# Nanobody variants against a peptidase A2 domain-containing protein

The target was a peptidase A2 domain-containing protein from unclassified Chloroflexota, possibly a single domain of it.

Target sequence: MISPYSTDYFPAAPTIEVNLGLPYETFRNGLLLAFVDTGADATIVPTRYLVELDAPIDNHKYARSQWGERRMVDIYVLDIGIGDSRILSVETIGDASGEEIVLGRDVLNKLILTLNGPNQFLELRA

Starting nanobody, numbered sequentially along the chain: QVQLVESGGGLVQAEGSLRLSCLVSGDIPSNYTIGWYRQAPGKQREFVARINSYGKIVYADSVRGRFTISKDNSKKTLYLQMGSLQPEDTAVYYCRLLGRGDYWGQGTQVTVSS

Modelled complex:
């Protein structure tokens, strides 16, 4: 599967289309653009998508910012569809202020991805 | 802790109706989604219908118009009214609550004969 970088950003960003859904449900919503971020520990989902999915809060956890600040974050358990893969029961962080889905290492470490910066695409291998 | 107990399953002829109940007990979170899922022999468990703590209802396309989900908060009971039943509706039906954990009942068998 080939996914072009997003040129809506400078420099262009590696992105991939995903489905989000509750565990044990078929994906209902259309494909959403997600940013590939190997620097992120966890996958982050804007709360507007969580509301659309009727995803309840699963848990509250402390998370640290880059400045060492601890804050309580809400955890939402989702399945994530990427290409032909379904990644089960991902503990995602809800983000009330952001607009972008960020795929962190909790998801990325389950995939074989090649980032081709010179040609501005990524490749997902099964 | 949440416990879910289904009842109301049985054998029914095609085009018939059946009402399932799910009694919910324990420490129910204020933010949750509760619903019905089913599993036919040799198939994966599939979504049927759900209602969240705010009253928003969602149905699977295969049951829309034939099934009605409802809840009675005073009785802590979830219902599924199933109408126009067909043999393909034959499955074990599970009640599930998602919210501060993922809780399932033991299931109740529904068999639709032609």
């Amino acid at each position: 599967m080939i996914s072009p970088y997003s040129t809506d950003y400078f420099p262009a960003a590696p992105t991939i289309e995903v489905n989000l859904g509750l565990p044990y449900e078929t994906f209902r919503n259309g494909l959403l653009l997600a940013f590939v971020d190997t620097g992120a520990d966890a996958t982050i989902v804007p709360t507007r998508y969580l509301v659309e999915l009727d995803a309840p809060i699963d848990n509250h956890k402390y998370a640290r910012s880059q400045w060492g600040e601890r804050r309580m974050v809400d955890i939402y358990v989702l399945d994530i569809g990427i290409g032909d893969s379904r990644i089960l029961s991902v503990e995602t962080i809800g983000d009330a202020s952001g607009e972008e889905i960020v795929l962190g290492r909790d998801v990325l470490n389950k995939l074989i991805l090649t980032l081709n910066g010179p040609n501005q695409f990524l490749e997902l291998r099964a | 802790q949440v416990q879910l107990v289904e009842s109301g399953g049985g054998l029914v002829q095609a085009e018939g109706s059946l009402r399932l109940s799910c009694l919910v007990s324990g420490d129910i979170p204020s933010n949750y989604t509760i619903g019905w899922y089913r599993q036919a022999p040799g198939k994966q468990r599939e979504f049927v219908a759900r209602i969240n703590s705010y009253g928003k209802i969602v149905y699977a396309d295969s049951v829309r118009g034939r099934f009605t989900i409802s809840k009675d908060n005073s009785k802590k009971t979830l219902y599924l009214q199933m109408g126009s039943l067909q043999p393909e509706d034959t499955a074990v039906y599970y009640c599930r609550l998602l919210g501060r954990g993922d809780y399932w009942g033991q299931g109740t068998q529904v068999t639709v004969s032609s």

All structures and binding effects described here were computed, not measured, and however plausible, they remain predictions.

## The CDR loops and the target segment around Pro56

Mutating glycine 99 to leucine in CDR3 gave a much poorer predicted binder than the starting design, which served as the reference. Gly99 had only grazed target Pro56 and Ile57, and the variant could not be placed on the target with confidence. Leucine may have lacked room, or the loop may have needed a backbone conformation that glycine adopts more easily.

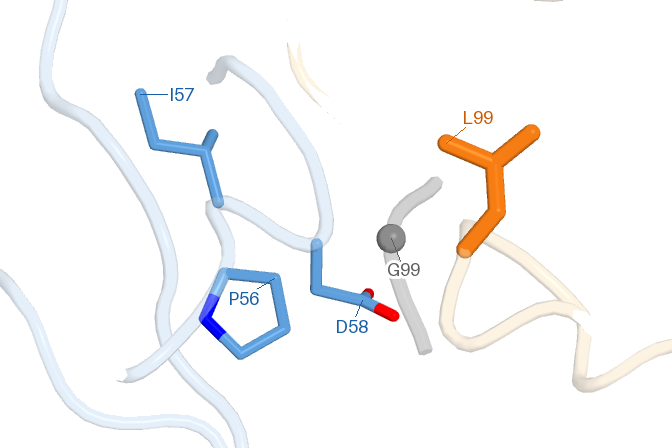
Glycine 99 to leucine near target Pro56, Ile57 and Asp58, with the old side chain in gray, the new one in orange and target residues in blue. Throughout, dashed lines are the polar contacts of just the one model drawn; the text follows the consensus of the predictions, so the two can differ.

Tyrosine 59 to tryptophan, in CDR2, was predicted to be strongly deleterious. The tyrosine had made only marginal contact with target Arg28, too little to explain why the variant had no reliable binding mode.

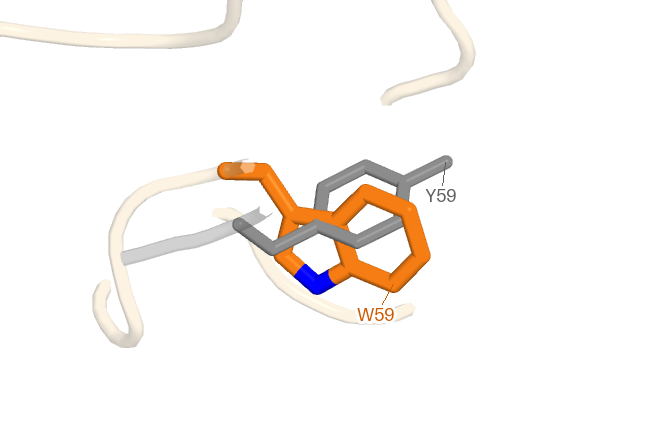
Tyrosine 59 to tryptophan, with no target residue close enough to be drawn.

For arginine 100 to glycine in CDR3, the predicted effect was negative. Arg100 had formed a backbone-to-backbone hydrogen bond with target Ile57 and a hydrogen bond with target His60. The variant's placement was uncertain, perhaps because a further glycine between Gly99 and Gly101 left the loop too flexible.

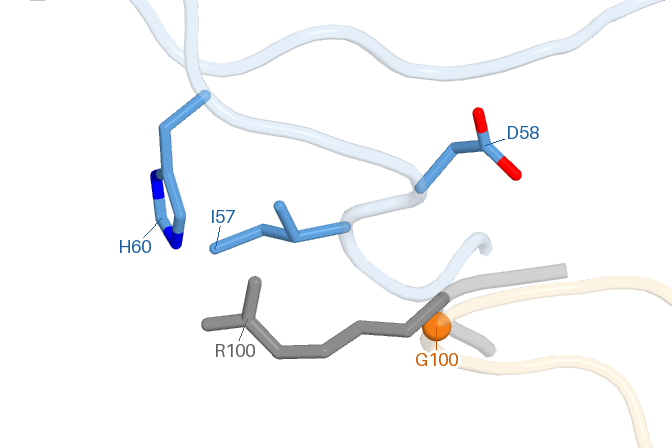
Arginine 100 to glycine beside target Ile57, Asp58 and His60.

Changing asparagine 31 to valine in CDR1 produced a far poorer predicted binder. Asn31 had rested against target Pro56 and hydrogen-bonded to the backbone of target Ile57, whereas the variant yielded no dependable complex. Valine's side chain cannot form hydrogen bonds, which may have left that backbone without a partner.

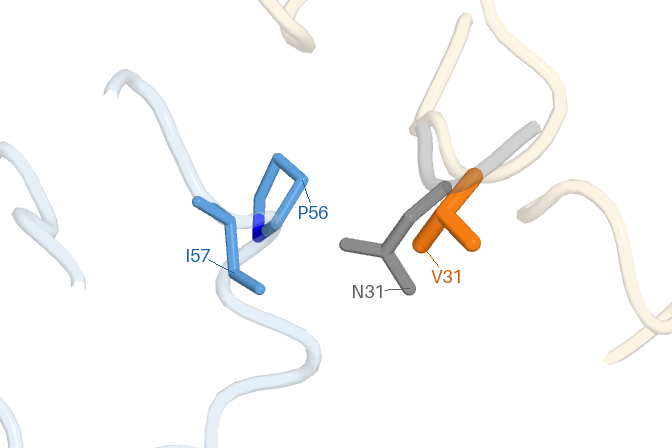
Asparagine 31 to valine beside target Pro56 and Ile57.

Threonine 33 to aspartate, also in CDR1, had a large negative predicted effect. Thr33 had lain against target Pro56, and no convincing pose emerged once it was replaced. A carboxylate was probably ill suited to a site beside a nonpolar proline ring and the acidic target Asp54.

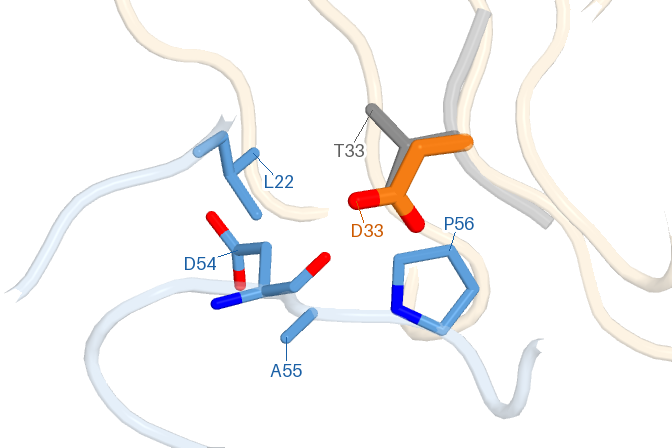
Threonine 33 to aspartate, laid onto the earlier design's pose, with target Leu22, Asp54, Ala55 and Pro56.

Arginine 100 to tyrosine was predicted to be beneficial, and this variant became the reference. Tyr100 kept the hydrogen bonds to the backbone of target Ile57 and to target His60, and also packed against both residues. Its ring probably covered this surface better than the flexible arginine had. Elsewhere, binder Lys56 gained a hydrogen bond to the backbone of target Glu52.

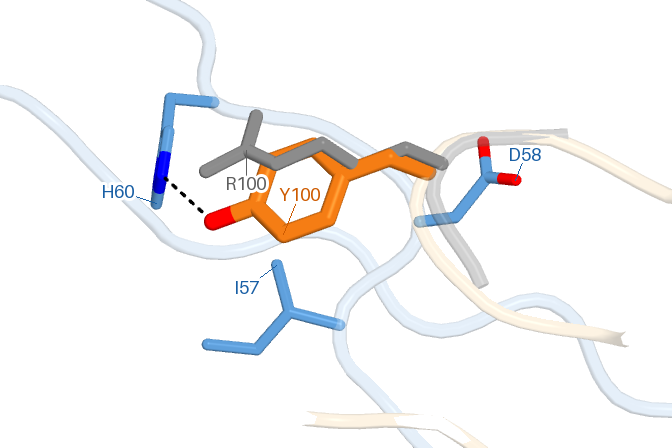
Arginine 100 to tyrosine beside target Ile57, Asp58 and His60.

Combining leucine 98 to arginine with tyrosine 100 to glycine gave a much poorer predicted binder, with no trustworthy pose. The first mutation put a charge into a CDR3 position that had made nonpolar contact with target Pro56, and the second removed the ring from target Ile57 and His60. Glycine 100 had already fared poorly alone, but the arginine's share could not be isolated.

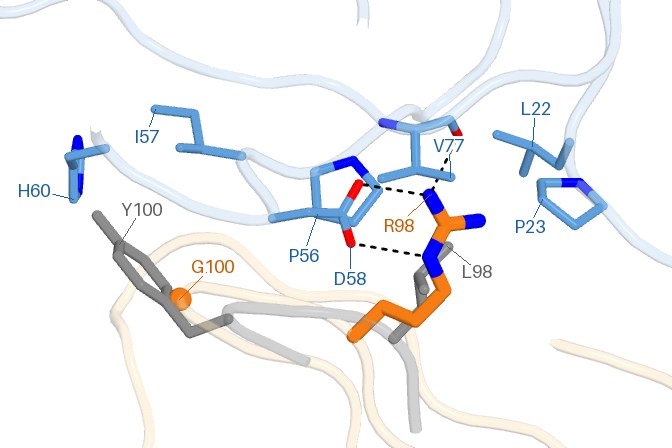
Leucine 98 to arginine and tyrosine 100 to glycine, with target residues including Pro23, Pro56, Ile57, His60 and Val77.

The predicted effect of threonine 33 to phenylalanine was strongly negative. In the reference, Thr33 touched target Pro56 and hydrogen-bonded to the backbone of target Asp54. Phenylalanine could not supply that bond, and the variant's position on the target was unresolved. The ring may have been difficult to accommodate among the binder residues then surrounding it.

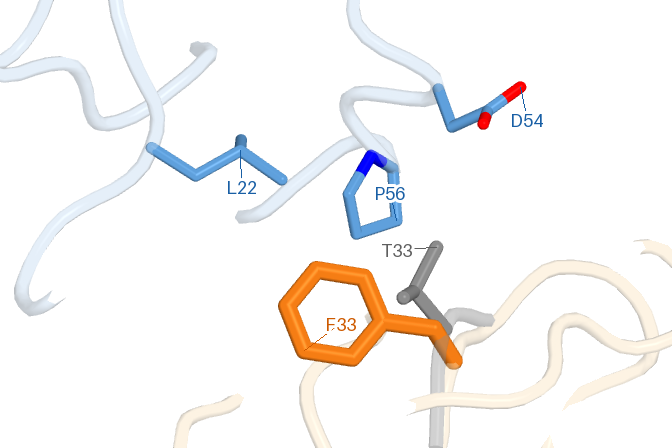
Threonine 33 to phenylalanine near target Leu22, Asp54 and Pro56.

## CDR2, CDR3 and the target surface from Asp54 to His60

Tyrosine 54 to leucine, in the binder's CDR2, gave a better predicted binder and was carried forward in the new reference. Neither side chain touched the target consistently, so the contacts did not explain the gain. An indirect influence on the loop's shape was one possibility.

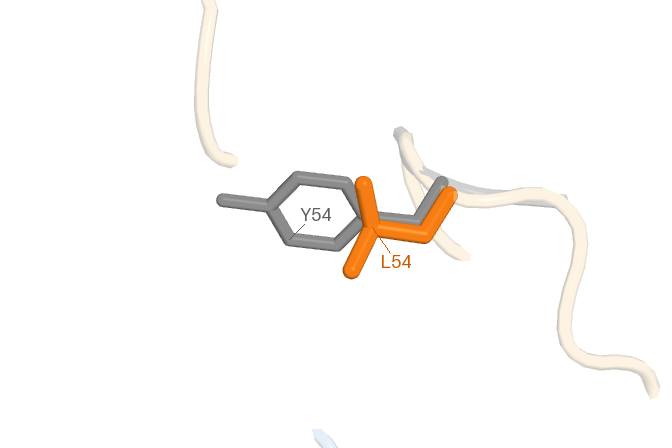
Tyrosine 54 to leucine, with no target residue within drawing range.

Tyrosine 100 to proline was predicted to be neutral and was not retained. The tyrosine's hydrogen bonds and its packing on target Ile57, Asn59 and His60 gave way to proline packing on target Asp58. Binder Phe47 gained contact with target Tyr24, while binder Asn31, Thr33 and Tyr37 lost interactions with target Pro56, Asp54 and Glu25, respectively. Since proline was tolerated where glycine was not, its rigidity may have compensated for the missing bonds.

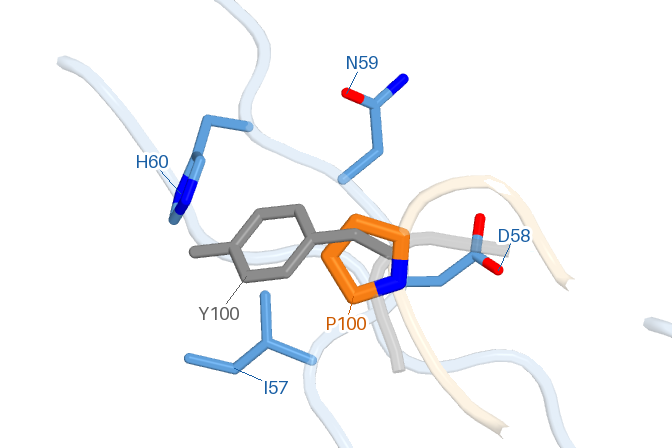
Tyrosine 100 to proline beside target Ile57, Asp58, Asn59 and His60.

Replacing valine 58 with tyrosine in the binder's CDR2 was predicted to be deleterious. The valine had touched target Arg28, whereas the tyrosine leaned on target Asp54. Binder Phe47 and Arg96 gained packing on target Tyr24, and binder Gly101 gained a backbone-to-backbone hydrogen bond with target Asp58. The interactions lost by binder Asn31, Thr33 and Tyr37 were those also lost in the neutral proline variant, so they could not readily explain the decline. The larger ring may have crowded the polar contacts around target Asp54.

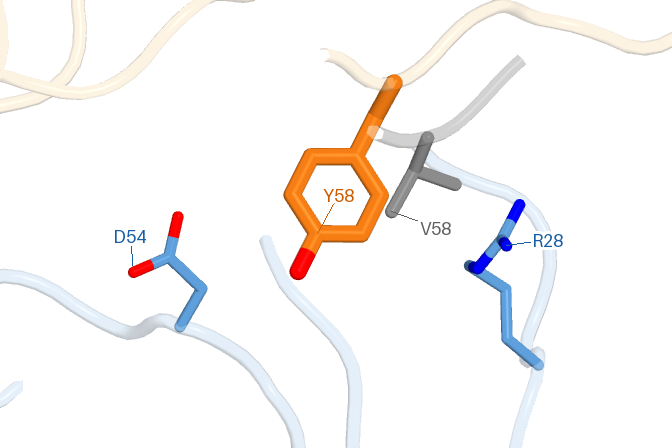
Valine 58 to tyrosine near target Arg28 and Asp54.

Arginine 50 to lysine, in CDR2, made a far poorer predicted binder. Arg50 had packed against target Leu22, Glu25 and Asp54 and formed salt bridges to both acidic residues. Although lysine kept the charge, the variant had no well-defined pose. Spanning the carboxylates probably required arginine's longer reach and broad guanidinium group.

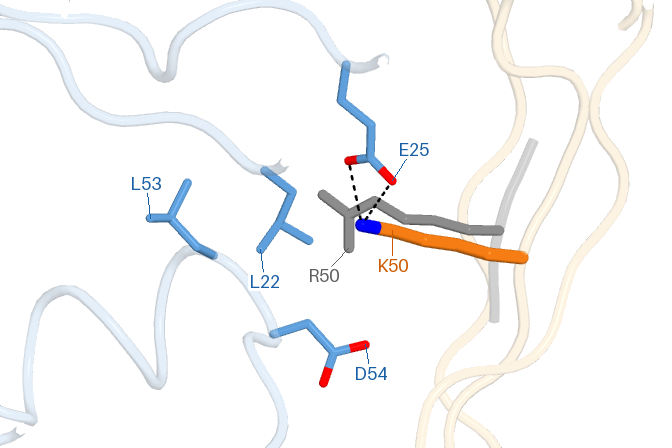
Arginine 50 to lysine among target Leu22, Glu25, Leu53 and Asp54.

Together, asparagine 31 to aspartate and leucine 98 to methionine had a positive predicted effect, and both entered the reference. Asp31 preserved the contact with target Pro56 and the hydrogen bond to the backbone of target Ile57, consistent with a need for a hydrogen-bond acceptor that valine had not met. Met98 packed on target Pro56 as leucine had, and binder Gly101 gained a backbone-to-backbone hydrogen bond with target Asp58. Neither mutation could be credited individually.

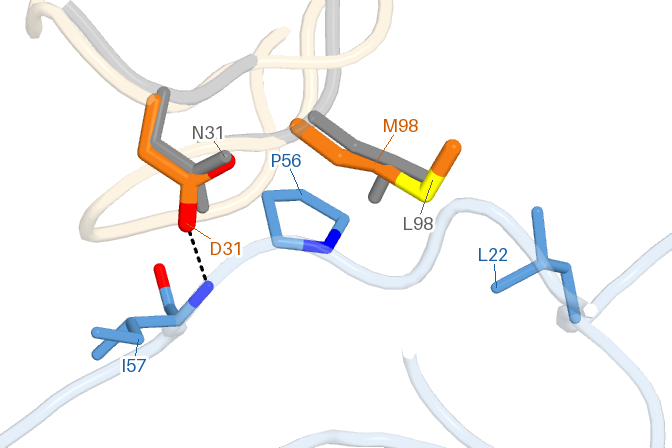
Asparagine 31 to aspartate and leucine 98 to methionine, with target Leu22, Pro56 and Ile57.

The predicted effect of aspartate 102 to asparagine in CDR3 was negative. Both residues only brushed target Asp58, and removing a charge near that acid brought no predicted benefit. The hydrogen bond from binder Tyr37 to target Glu25 disappeared, but the neutral proline variant had lacked it too, leaving the cause unclear.

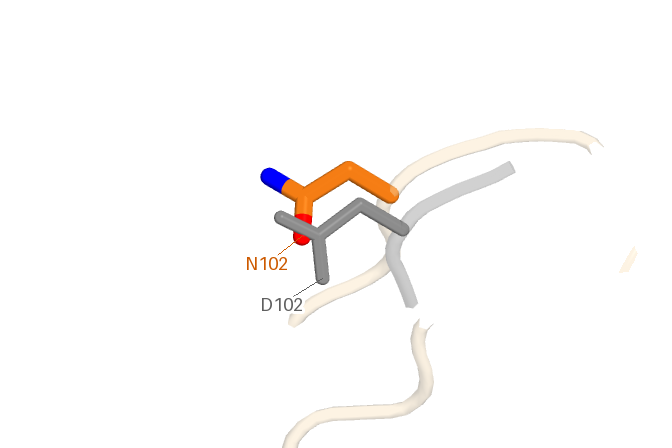
Aspartate 102 to asparagine, with no target residue near enough to be drawn.

Valine 58 to threonine was an equally good predicted binder, and the reference kept its valine. Where valine had only skirted target Arg28 and Asp54, the similarly sized threonine hydrogen-bonded to Asp54, against which binder Asn52 now also packed. These gains may have been offset as binder Arg50 lost its packing on target Glu25 and binder Gly101 lost its backbone-to-backbone bond with target Asp58.

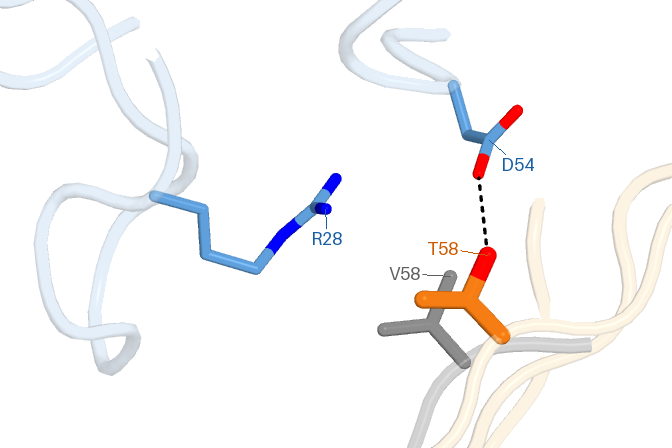
Valine 58 to threonine near target Arg28 and Asp54.

## Binder residues around the target's Leu22 and Pro56 loops

Pairing tyrosine 32 to aspartate in CDR1 with tyrosine 59 to phenylalanine in CDR2 was predicted to be highly deleterious. Tyr32 had been at the fringe of target Pro56, and binder Tyr59 had no persistent target contact. The contacts therefore did not explain the lack of a credible complex, although either tyrosine might have supported its own loop.

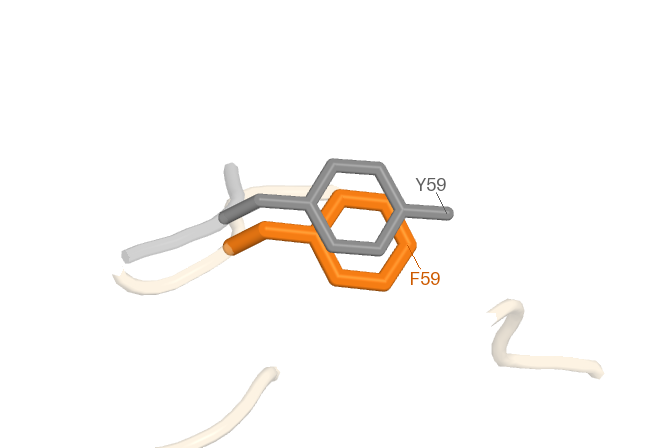
Tyrosine 59 to phenylalanine, with no target residue close enough to appear.

Tyrosine 32 to histidine with arginine 50 to threonine yielded a much poorer predicted binder, for which no pose was reliable. Tyr32 had scarcely met target Pro56, while Arg50 had bridged target Glu25 and Asp54 despite the nearby positive charge of target Arg28. Short, uncharged threonine could not replace those salt bridges. The lysine result made this the likelier cause, though the histidine may have contributed.

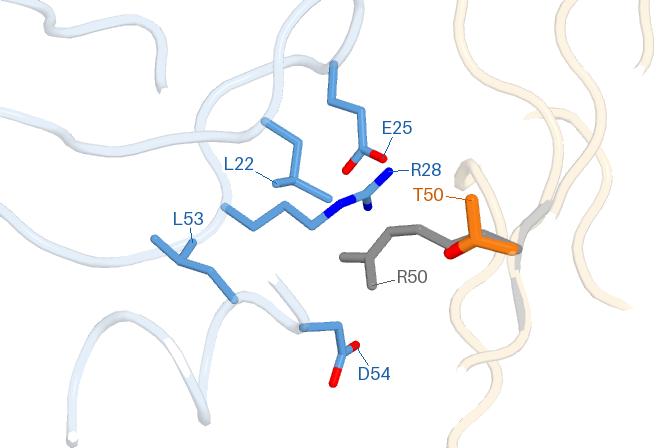
Arginine 50 to threonine, laid onto the earlier design's pose, with target Leu22, Glu25, Arg28, Leu53 and Asp54.

For asparagine 52 to glycine in CDR2 together with arginine 96 to asparagine in CDR3, the predicted effect was large and negative. Binder Asn52 had hydrogen-bonded to target Asp54, and Arg96 to the backbone of target Pro23. The variant could not be confidently positioned. Glycine has no side chain to offer, and asparagine may have been too short to reach Pro23, but their effects were not separated.

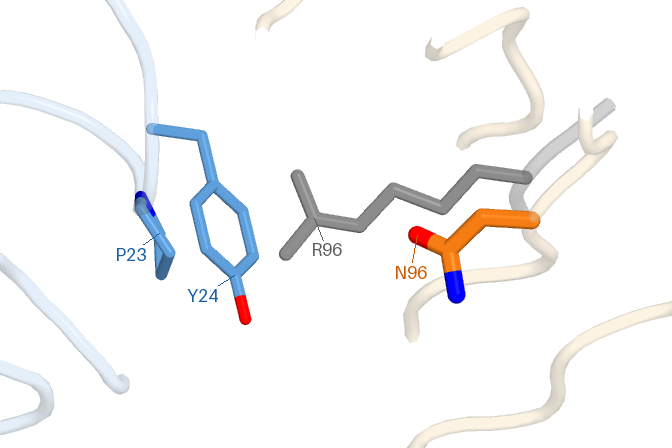
Arginine 96 to asparagine beside target Pro23 and Tyr24.

Threonine 33 to phenylalanine, made on the current reference, was predicted to be beneficial and was adopted. Phe33 gave up threonine's hydrogen bond to the backbone of target Asp54 and packed on target Leu22 as well as Pro56. Binder Met98 extended its contacts to target Pro23 and Val77. This broader nonpolar patch apparently outweighed the further loss of hydrogen bonds from binder Asn52 to target Asp54, binder Lys56 to target Glu52, and binder Gly101 to the backbone of target Asp58.

The same mutation had been strongly deleterious in the earlier prediction, before the binder acquired Asp31, Leu54 and Met98. Flexible Met98 may have helped to accommodate the ring, but no variant tested that alone.

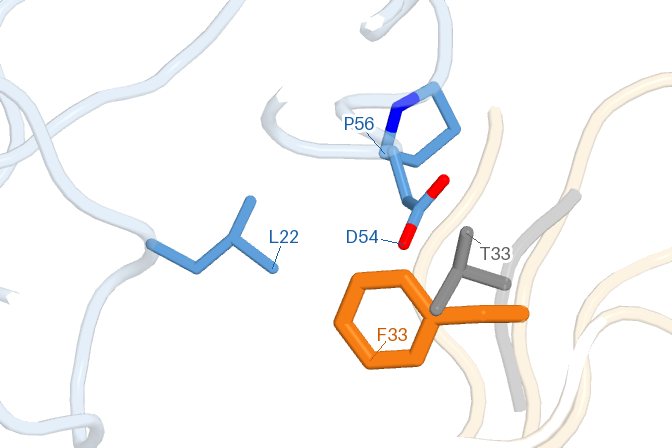
Threonine 33 to phenylalanine against target Leu22, Asp54 and Pro56.

## The resulting interface

The Phe33 variant was the best design overall and a far better predicted binder than the start, with a confidently modelled interface. It carried the mutations to Asp31, Phe33, Leu54, Met98 and Tyr100.

Final sequence: QVQLVESGGGLVQAEGSLRLSCLVSGDIPSDYFIGWYRQAPGKQREFVARINSLGKIVYADSVRGRFTISKDNSKKTLYLQMGSLQPEDTAVYYCRLMGYGDYWGQGTQVTVSS

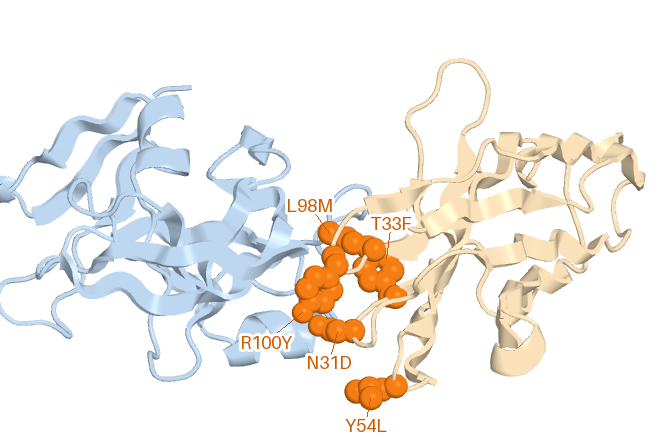
The whole final complex, with the target in pale blue, the binder in pale orange and side chains that differ from the start as orange spheres.

The predictions favored nonpolar cover for target Leu22, Pro23, Pro56 and Val77, supplied by binder Phe33 and Met98, although the phenylalanine's benefit depended on the rest of the binder. Beside this patch they favored arginine at binder position 50 to bridge target Glu25 and Asp54, and a small hydrogen-bond acceptor at position 31 for the backbone of target Ile57. At position 100, tyrosine suited target Ile57 and His60, and proline was tolerated.

Other modelled contacts persisted without being tested individually. Binder Lys56 formed a salt bridge with target Asp54, Arg96 bonded to the backbone of target Pro23, and Gly101 remained hydrogen-bonded to target Asp58. The framework residues Tyr37, Arg45, Phe47 and Trp104 enclosed target Tyr24 and Glu25.

Within the binder, the predictions favored keeping Gly99, Tyr59 and Asp102, leucine over tyrosine at position 54, and a small residue at position 58, even though these sites touched the target only lightly or not at all. They disfavored valine at 31, aspartate at 33, glycine at 100 and even the conservative replacement of Arg50 by lysine.